Mutating a nanobody against a YCII-related domain-containing protein

The target is a YCII-related domain-containing protein from Bacillales.

Target sequence, possibly a single domain of the protein: MLFMIIVKASKNSEAGNLPSQELREAMSTYNEELVKAGVRVMAKGLHPSSNGVRLSYPKPGEKPVVTDGPFSETNELIAGFILIDVKSREEAIEWAKRMPDPQGFGEGQIELRQVIEFPE

Starting nanobody, numbered sequentially along the chain: QVQLQESGGGLVQPGGSLRLSCAASGFTISDYGMSWVRQAPGEGREWVSTIGVRPGSTYYADSVKGRFTIARDNVKNTLYLLMDSLKSDDTAVYYCARRSSVGTEYKYWGQGTQVTVSS

A model of the two together, with the target as the first chain:
Amino acid sequence: MLFMIIVKASKNSEAGNLPSQELREAMSTYNEELVKAGVRVMAKGLHPSSNGVRLSYPKPGEKPVVTDGPFSETNELIAGFILIDVKSREEAIEWAKRMPDPQGFGEGQIELRQVIEFPE
Amino acid sequence: QVQLQESGGGLVQPGGSLRLSCAASGFTISDYGMSWVRQAPGEGREWVSTIGVRPGSTYYADSVKGRFTIARDNVKNTLYLLMDSLKSDDTAVYYCARRSSVGTEYKYWGQGTQVTVSS
Repeated sequence: MLFMIIVKASKNSEAGNLPSQELREAMSTYNEELVKAGVRVMAKGLHPSSNGVRLSYPKPGEKPVVTDGPFSETNELIAGFILIDVKSREEAIEWAKRMPDPQGFGEGQIELRQVIEFPE
Repeated sequence: QVQLQESGGGLVQPGGSLRLSCAASGFTISDYGMSWVRQAPGEGREWVSTIGVRPGSTYYADSVKGRFTIARDNVKNTLYLLMDSLKSDDTAVYYCARRSSVGTEYKYWGQGTQVTVSS
């Protein structure tokens, strides 16, 4: 079963401010645990939304509206993600609970979502 | 009863090759992440390689990457470790282990097979 652990953006991550060295080291250890467990499919950070572009489709059948970043809805933005392949939803939740604070500053938030998979 | 039985160890010269086998019984090997772990004399256990459930999901310690290959045969319910370009530092007892659900812990281990690389 494939799940995505989504790291939410924060005011500090959008400003380019890194978590403490202690938190970054804890996250590195967590990533090593995922690799050793054979469950980490992919893990990537994203640049701040100032590097981003948003395409919106407010009118059916028309071309999208293009908006350059930065975007103001930080808790609706993504700072990074980890894609994991696990045996069950319960296992995915346990891995998510083990993640150290990815943001610091009292701003950390993650979301766990199951990935839609299609038969080959 | 979950059981794991390693075989294929032995004495080999530096630069040589070996294939380790781990016969599994009491569970379907393709349903679990499976790992090879080694222990050199007087040292702690060192993770070597893991094969995940998803096809092509293989992982290696930096010390063995490019030299070792983990594989499984679902028909024979057997895990393999193909070891090429062996070095004296690879001398250890090699264990196969089934991953527990979370963390770096292993619930089930084999008895191990000795690999000795000697010039």

All structures and binding changes here are a computational model's predictions, not measurements.

1. Q: What do M34V in CDR1 and Y59F in CDR2 do for the starting nanobody? A: The variant scores above it and becomes the running best. The start has no reliable pose, but now binder F59 rests against target V35, G38 and R40, while binder V34 makes no consistent contact. Removing the tyrosine hydroxyl may suit the nonpolar side chain of target V35, though the gain cannot be assigned to either mutation.

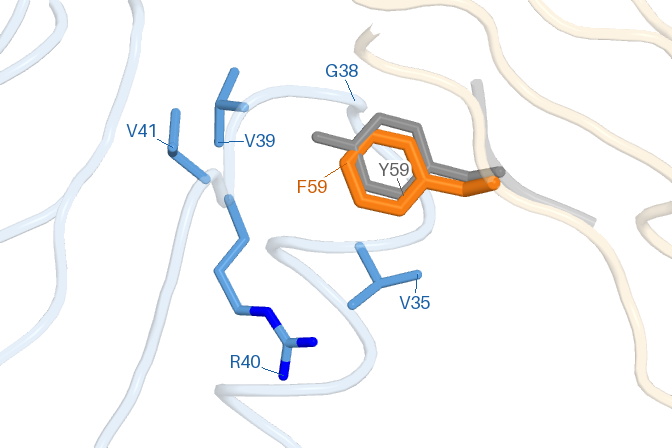
Y59F is shown with the old side chain gray, the new one orange, and target residues including V35, G38 and R40 blue. Here and below, any dashes link polar atoms that lie close in one sampled model; a bond that most other predictions lack is treated as absent in the text.

2. Q: How does T104P in CDR3 fare? A: It comes out behind in the prediction. Binder T104 lies against E33 on a target helix, whereas the proline variant cannot be placed with confidence. Proline removes a hydroxyl and restricts the backbone, either of which might unsettle the loop.

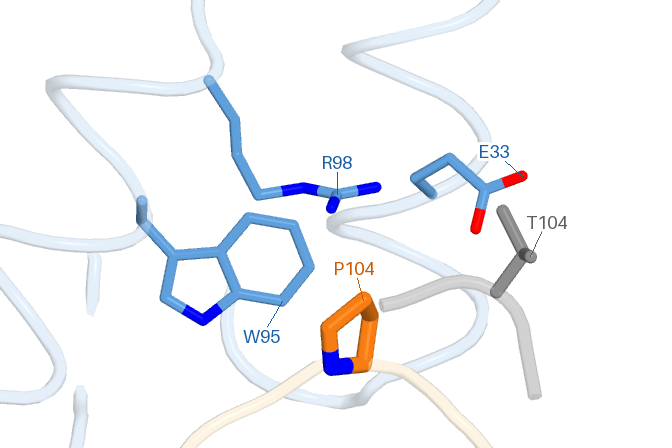
T104P is overlaid on the earlier pose beside target E33, W95 and R98.

3. Q: What follows from T50F and R54K, both in CDR2? A: The pair scores far below the running best, with no dependable pose. Binder T50 had touched target K36 and G38 and hydrogen-bonded to the K36 backbone. Binder R54 had formed salt bridges with target D85 and E117, plus a backbone hydrogen bond to D85. Phenylalanine may be too bulky, and lysine, though positive, may span two acids less readily than arginine. Their effects are not separated here.

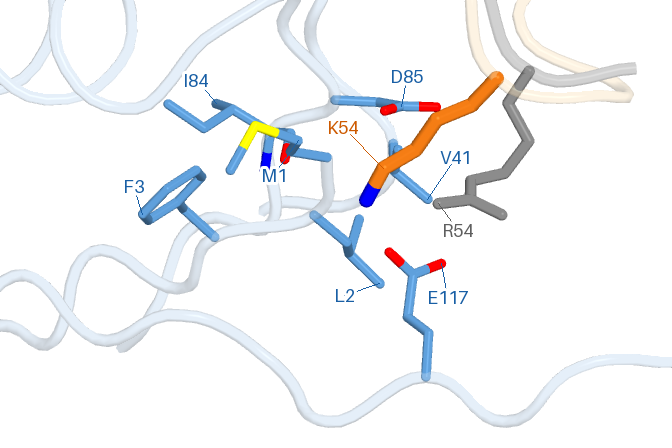
R54K is overlaid on the earlier pose near target L2, D85 and E117.

4. Q: What happens with R99W in CDR3? A: The prediction puts it far behind. Binder R99 sits against target A37, and with tryptophan there the model finds no convincing arrangement. A rigid aromatic group replaces a flexible, charged chain, but the contacts do not explain why this particular design tolerates it so poorly.

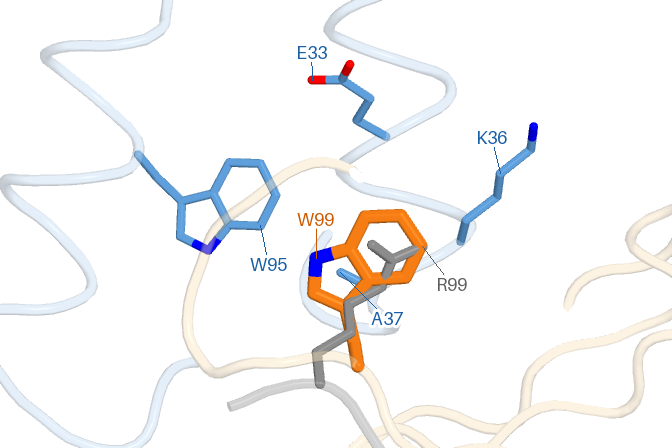
R99W appears with target E33, K36, A37 and W95.

5. Q: How does S57V in CDR2 compare? A: It scores below the running best. Binder S57 only grazes target G38, yet exchanging its hydroxyl for a branched, nonpolar group leaves the pose uncertain. So faint a contact offers no clear explanation.

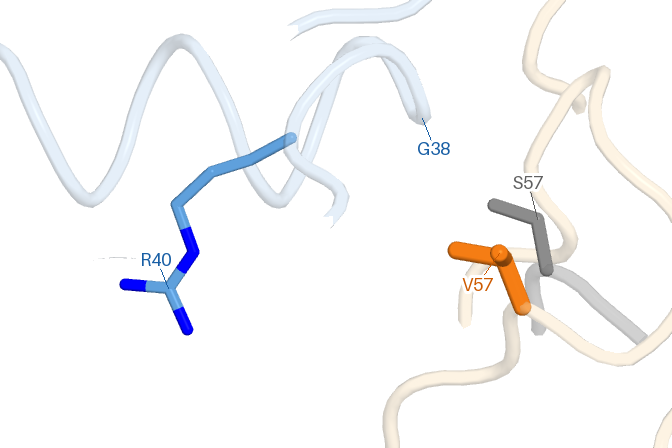
S57V is drawn beside target G38 and R40.

6. Q: What does R54Y in CDR2 do? A: This variant comes out far behind in the prediction and has no trustworthy placement. Tyrosine can donate a hydrogen bond, but it is neutral and cannot replace the arginine's salt bridges to target D85 and E117. As the mutation is made alone, it suggests that this acidic patch favors a positive partner.

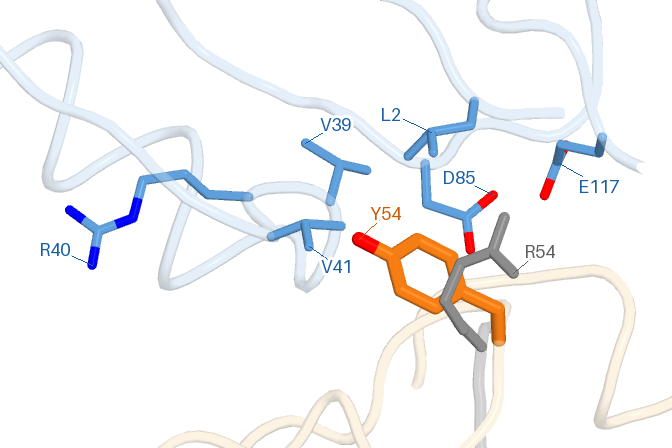
R54Y is superimposed on the earlier pose near target V41, D85 and E117.

7. Q: Where does G33Y in CDR1, together with T50K in CDR2, land? A: It scores far below the running best. Binder G33 had skimmed target A37, and binder T50 had hydrogen-bonded to the backbone of neighboring K36. The variant has no settled pose. Both mutations add bulk by the end of the same target helix, so crowding is plausible, though either could be responsible.

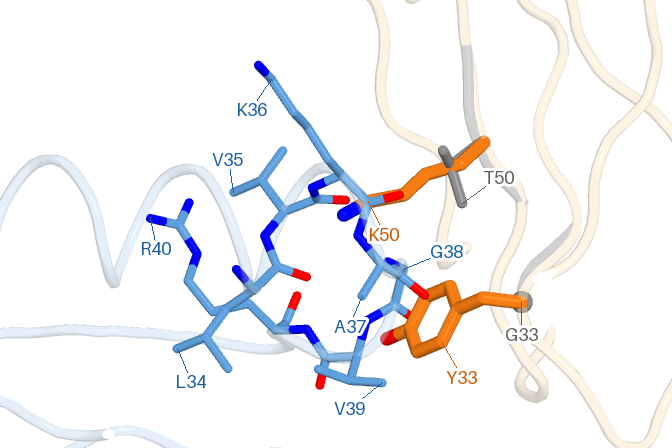
T50K and G33Y are overlaid on the earlier pose beside target K36, A37 and G38.

8. Q: What about V102R and T104A in CDR3? A: Together they come out far behind in the prediction, and the interface becomes uncertain. Binder V102 had nestled against target E94, W95 and R98, and binder T104 against target E33. An arginine might pair with E94, but it also brings bulk and like charge near R98, while alanine offers E33 less surface. Neither mutation can be blamed alone.

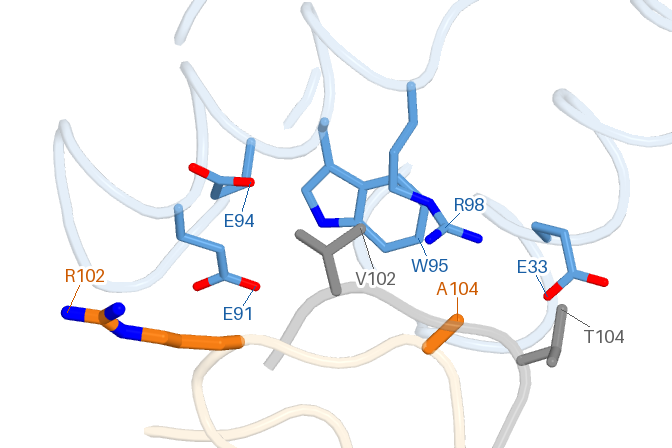
V102R and T104A are superimposed on the earlier pose with target E33, E94, W95 and R98.

9. Q: How does V53A in CDR2 turn out? A: It scores below the running best. Binder V53 lightly brushes target G38 and D85, and the alanine variant lacks a reliable pose. A shorter side chain may give up what little reach this position has.

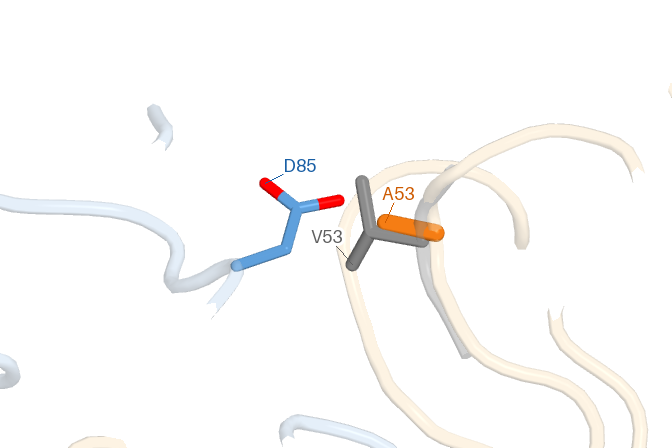
V53A is shown next to target D85.

10. Q: How does V53R in CDR2 turn out? A: It comes out ahead in the prediction and is carried forward. Where valine hardly reached the target, binder R53 lies against strand residues D85 and V86, forming a salt bridge with D85 and a hydrogen bond to the V86 backbone. Arginine's length and charge probably both help, letting it join binder R54 at the acidic patch.

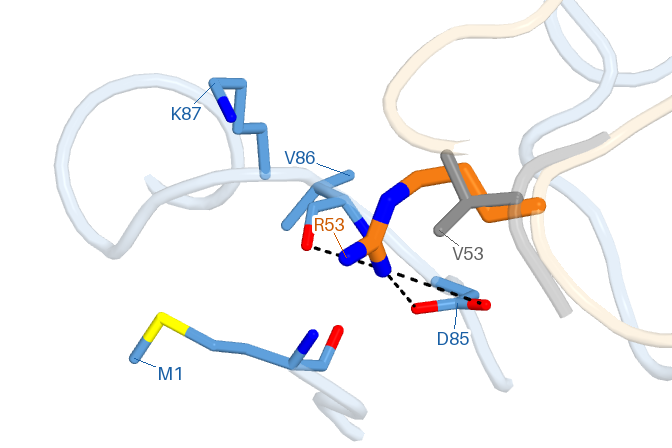
V53R appears with target D85, V86 and K87.

11. Q: What is the effect of T50D in CDR2? A: The variant scores far below the new running best. Binder T50 touches target K36 and hydrogen-bonds to its backbone, whereas aspartate yields no credible pose. An acid near a lysine looks attractive, but the existing hydrogen bond involves the backbone, not the lysine's charged tip. Burying a carboxylate there may be costly.

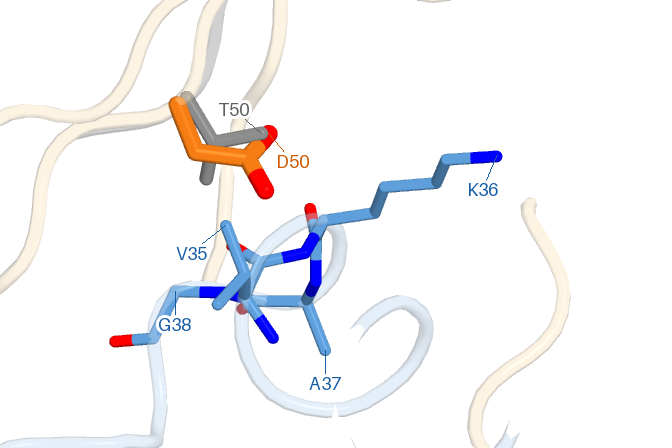
T50D is overlaid on the earlier pose by target V35, K36, A37 and G38.

12. Q: What happens when S57V in CDR2 and R99W in CDR3 are made together? A: The pair scores above the running best, and both are kept. Binder V57 meets target V41, a nonpolar match replacing serine's faint touch on G38. Binder W99 spreads across target E33, K36, A37 and W95, where arginine met only A37. Elsewhere, binder Y32 gains a hydrogen bond to target K87, binder R53 also reaches K87, and binder F59 trades target G38 for R40. Binder T50 loses its hydrogen bond to the K36 backbone. Each mutation scored lower alone, before R53 was present, so they may depend on each other, on R53, or on both.

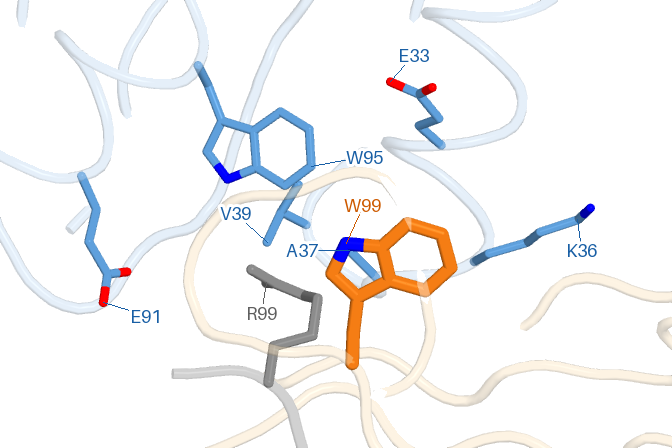
R99W is drawn among target E33, K36, A37 and W95.

13. Q: How do T50L and R54Y in CDR2 fare? A: They come out far behind in the prediction, with no well-defined pose. In the running best, binder T50 just grazes target V35, K36 and G38, while binder R54 touches target L2 and forms salt bridges with D85 and E117. Losing that charge could account for the drop, as in variant 6, so leucine's own effect is unknown.

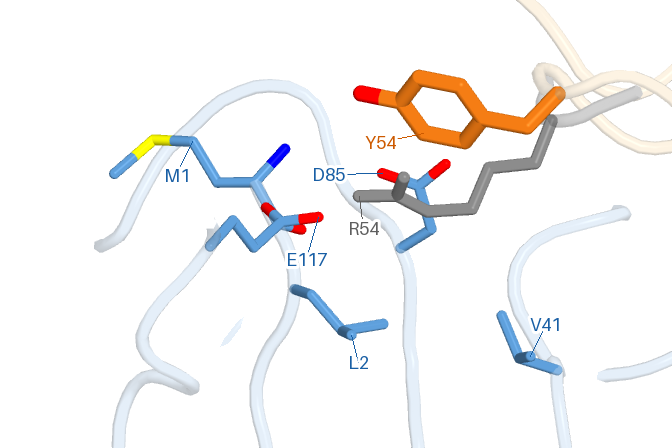
R54Y is overlaid on the earlier pose near target L2, D85 and E117.

14. Q: What does T50D do in a design that carries V57 and W99? A: Again it scores far below the running best and cannot be placed reliably. Binder T50 now has only light contact with target V35, K36 and G38, so a lost hydrogen bond to the target cannot be the whole explanation. A poor tolerance for charge fits both aspartate results.

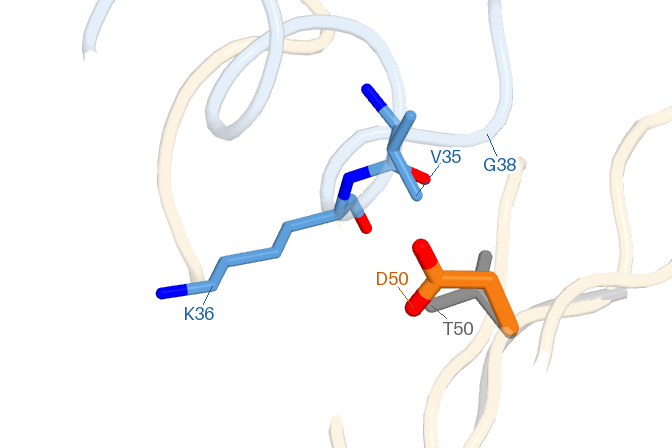
T50D is superimposed on the earlier pose beside target V35, K36 and G38.

15. Q: What comes of V57S in CDR2 with T104G in CDR3? A: The prediction places this variant behind. Binder position 57 gives up target V41 and merely brushes R40, and position 104 goes from resting on target E33 to skimming E33 and R98. Binder Y32 also loses its hydrogen bond to target K87, and binder W99 its contact with target W95. Both mutations shrink side chains and seem to loosen the fit, in unknown shares.

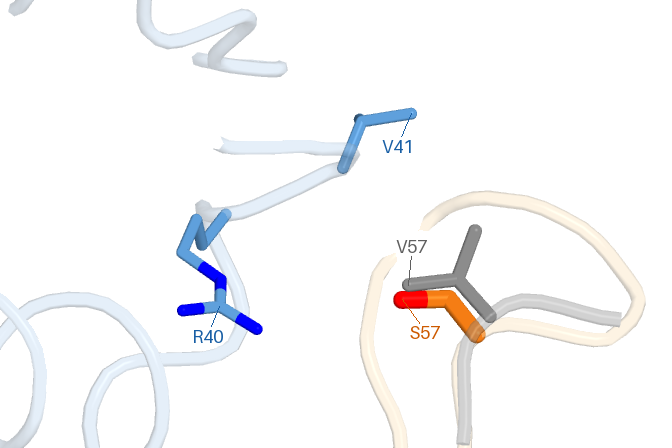
V57S is shown with target R40 and V41.

16. Q: How does P55I in CDR2 compare? A: It scores above the running best and takes its place. Binder P55 had no lasting contact, whereas I55 joins binder V57 against target V41. Binder R53 gains a backbone-to-backbone hydrogen bond with target G38, although binder R54 loses its packing against target D85, and binder W99 its packing against target W95. Added nonpolar contact and a freer backbone may outweigh those losses.

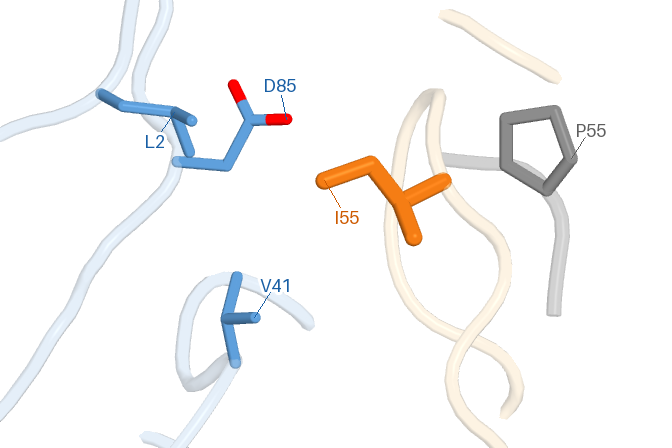
P55I appears beside target L2, V41 and D85.

17. Q: What do V57L in CDR2 and V102G in CDR3 bring? A: The variant comes out far behind in the prediction. Binder L57 still meets target V41, but G102 exchanges valine's packing against target E91, E94, W95 and R98 for a backbone hydrogen bond to R98. Binder R53 leaves target D85 for a salt bridge with E91, and binder Y32 no longer rests on target K87. Removing the side chain at 102 looks the likelier cause, though it is not tested alone.

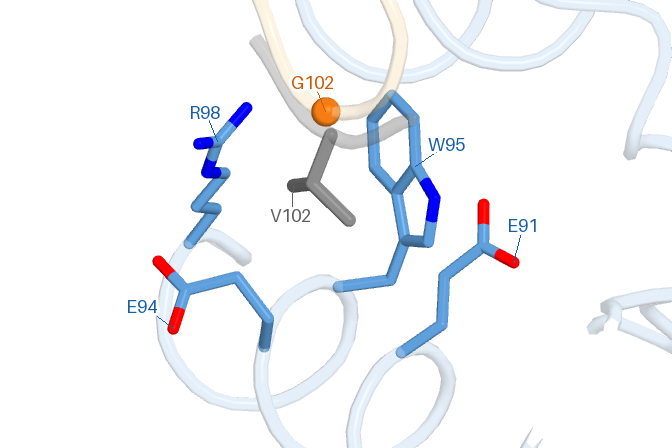
V102G is drawn with target E91, E94, W95 and R98.

18. Q: What does T50F in CDR2 do by itself? A: It scores far below the running best. Binder T50 fits against target V35 and K36, and phenylalanine leaves no dependable pose. Taken with the other mutations here, this suggests a tight site that suits a small, uncharged residue.

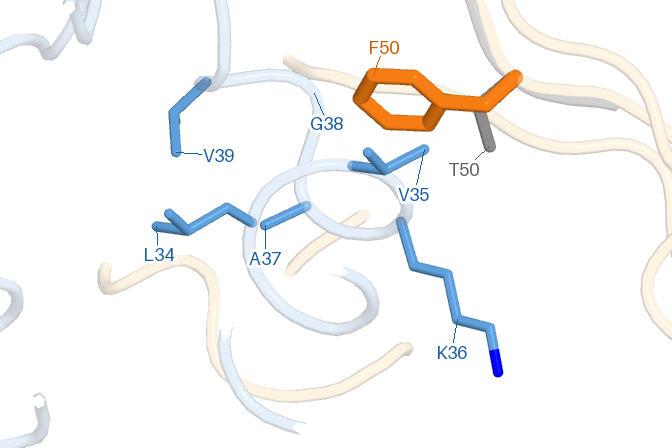
T50F is overlaid on the earlier pose by target V35, K36, A37 and G38.

The overall best is variant 16, which carries M34V, V53R, P55I, S57V, Y59F and R99W. It scores far above the start, and its interface is predicted with moderate confidence.

Final sequence: QVQLQESGGGLVQPGGSLRLSCAASGFTISDYGVSWVRQAPGEGREWVSTIGRRIGVTFYADSVKGRFTIARDNVKNTLYLLMDSLKSDDTAVYYCARWSSVGTEYKYWGQGTQVTVSS

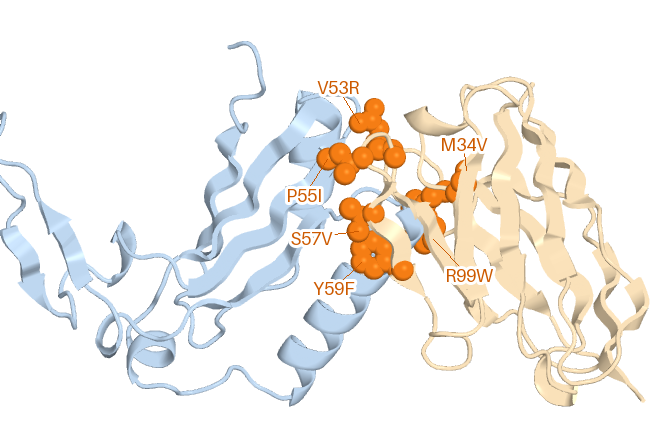
The whole final complex shows the target in pale blue, the binder in pale orange, and side chains that differ from the start as orange spheres.

The predictions favor a binder whose CDR2 pairs positive charge with nonpolar contact. Arginines at 53 and 54 serve the acidic patch, both reaching target D85, with R54 also reaching E117. Aliphatic side chains at 55 and 57 cover target V41, while F59 and a small, neutral T50 meet target V35.

In CDR3, the favored design lays W99 across target E33, K36 and A37, though tryptophan scores well only in designs that also have R53 and V57. Compact V102 sits on the target helix bearing W95, and T104 rests on target E33. Binder Y106 and framework W47 add contact with target K36, as Y32 in CDR1 does with target K87.

The predictions disfavor bulk or charge at binder position 50, tyrosine in place of R54, alanine at 53 and proline at 104. On the weaker evidence of paired mutations, they also disfavor glycine or arginine at 102 and a smaller side chain at 104.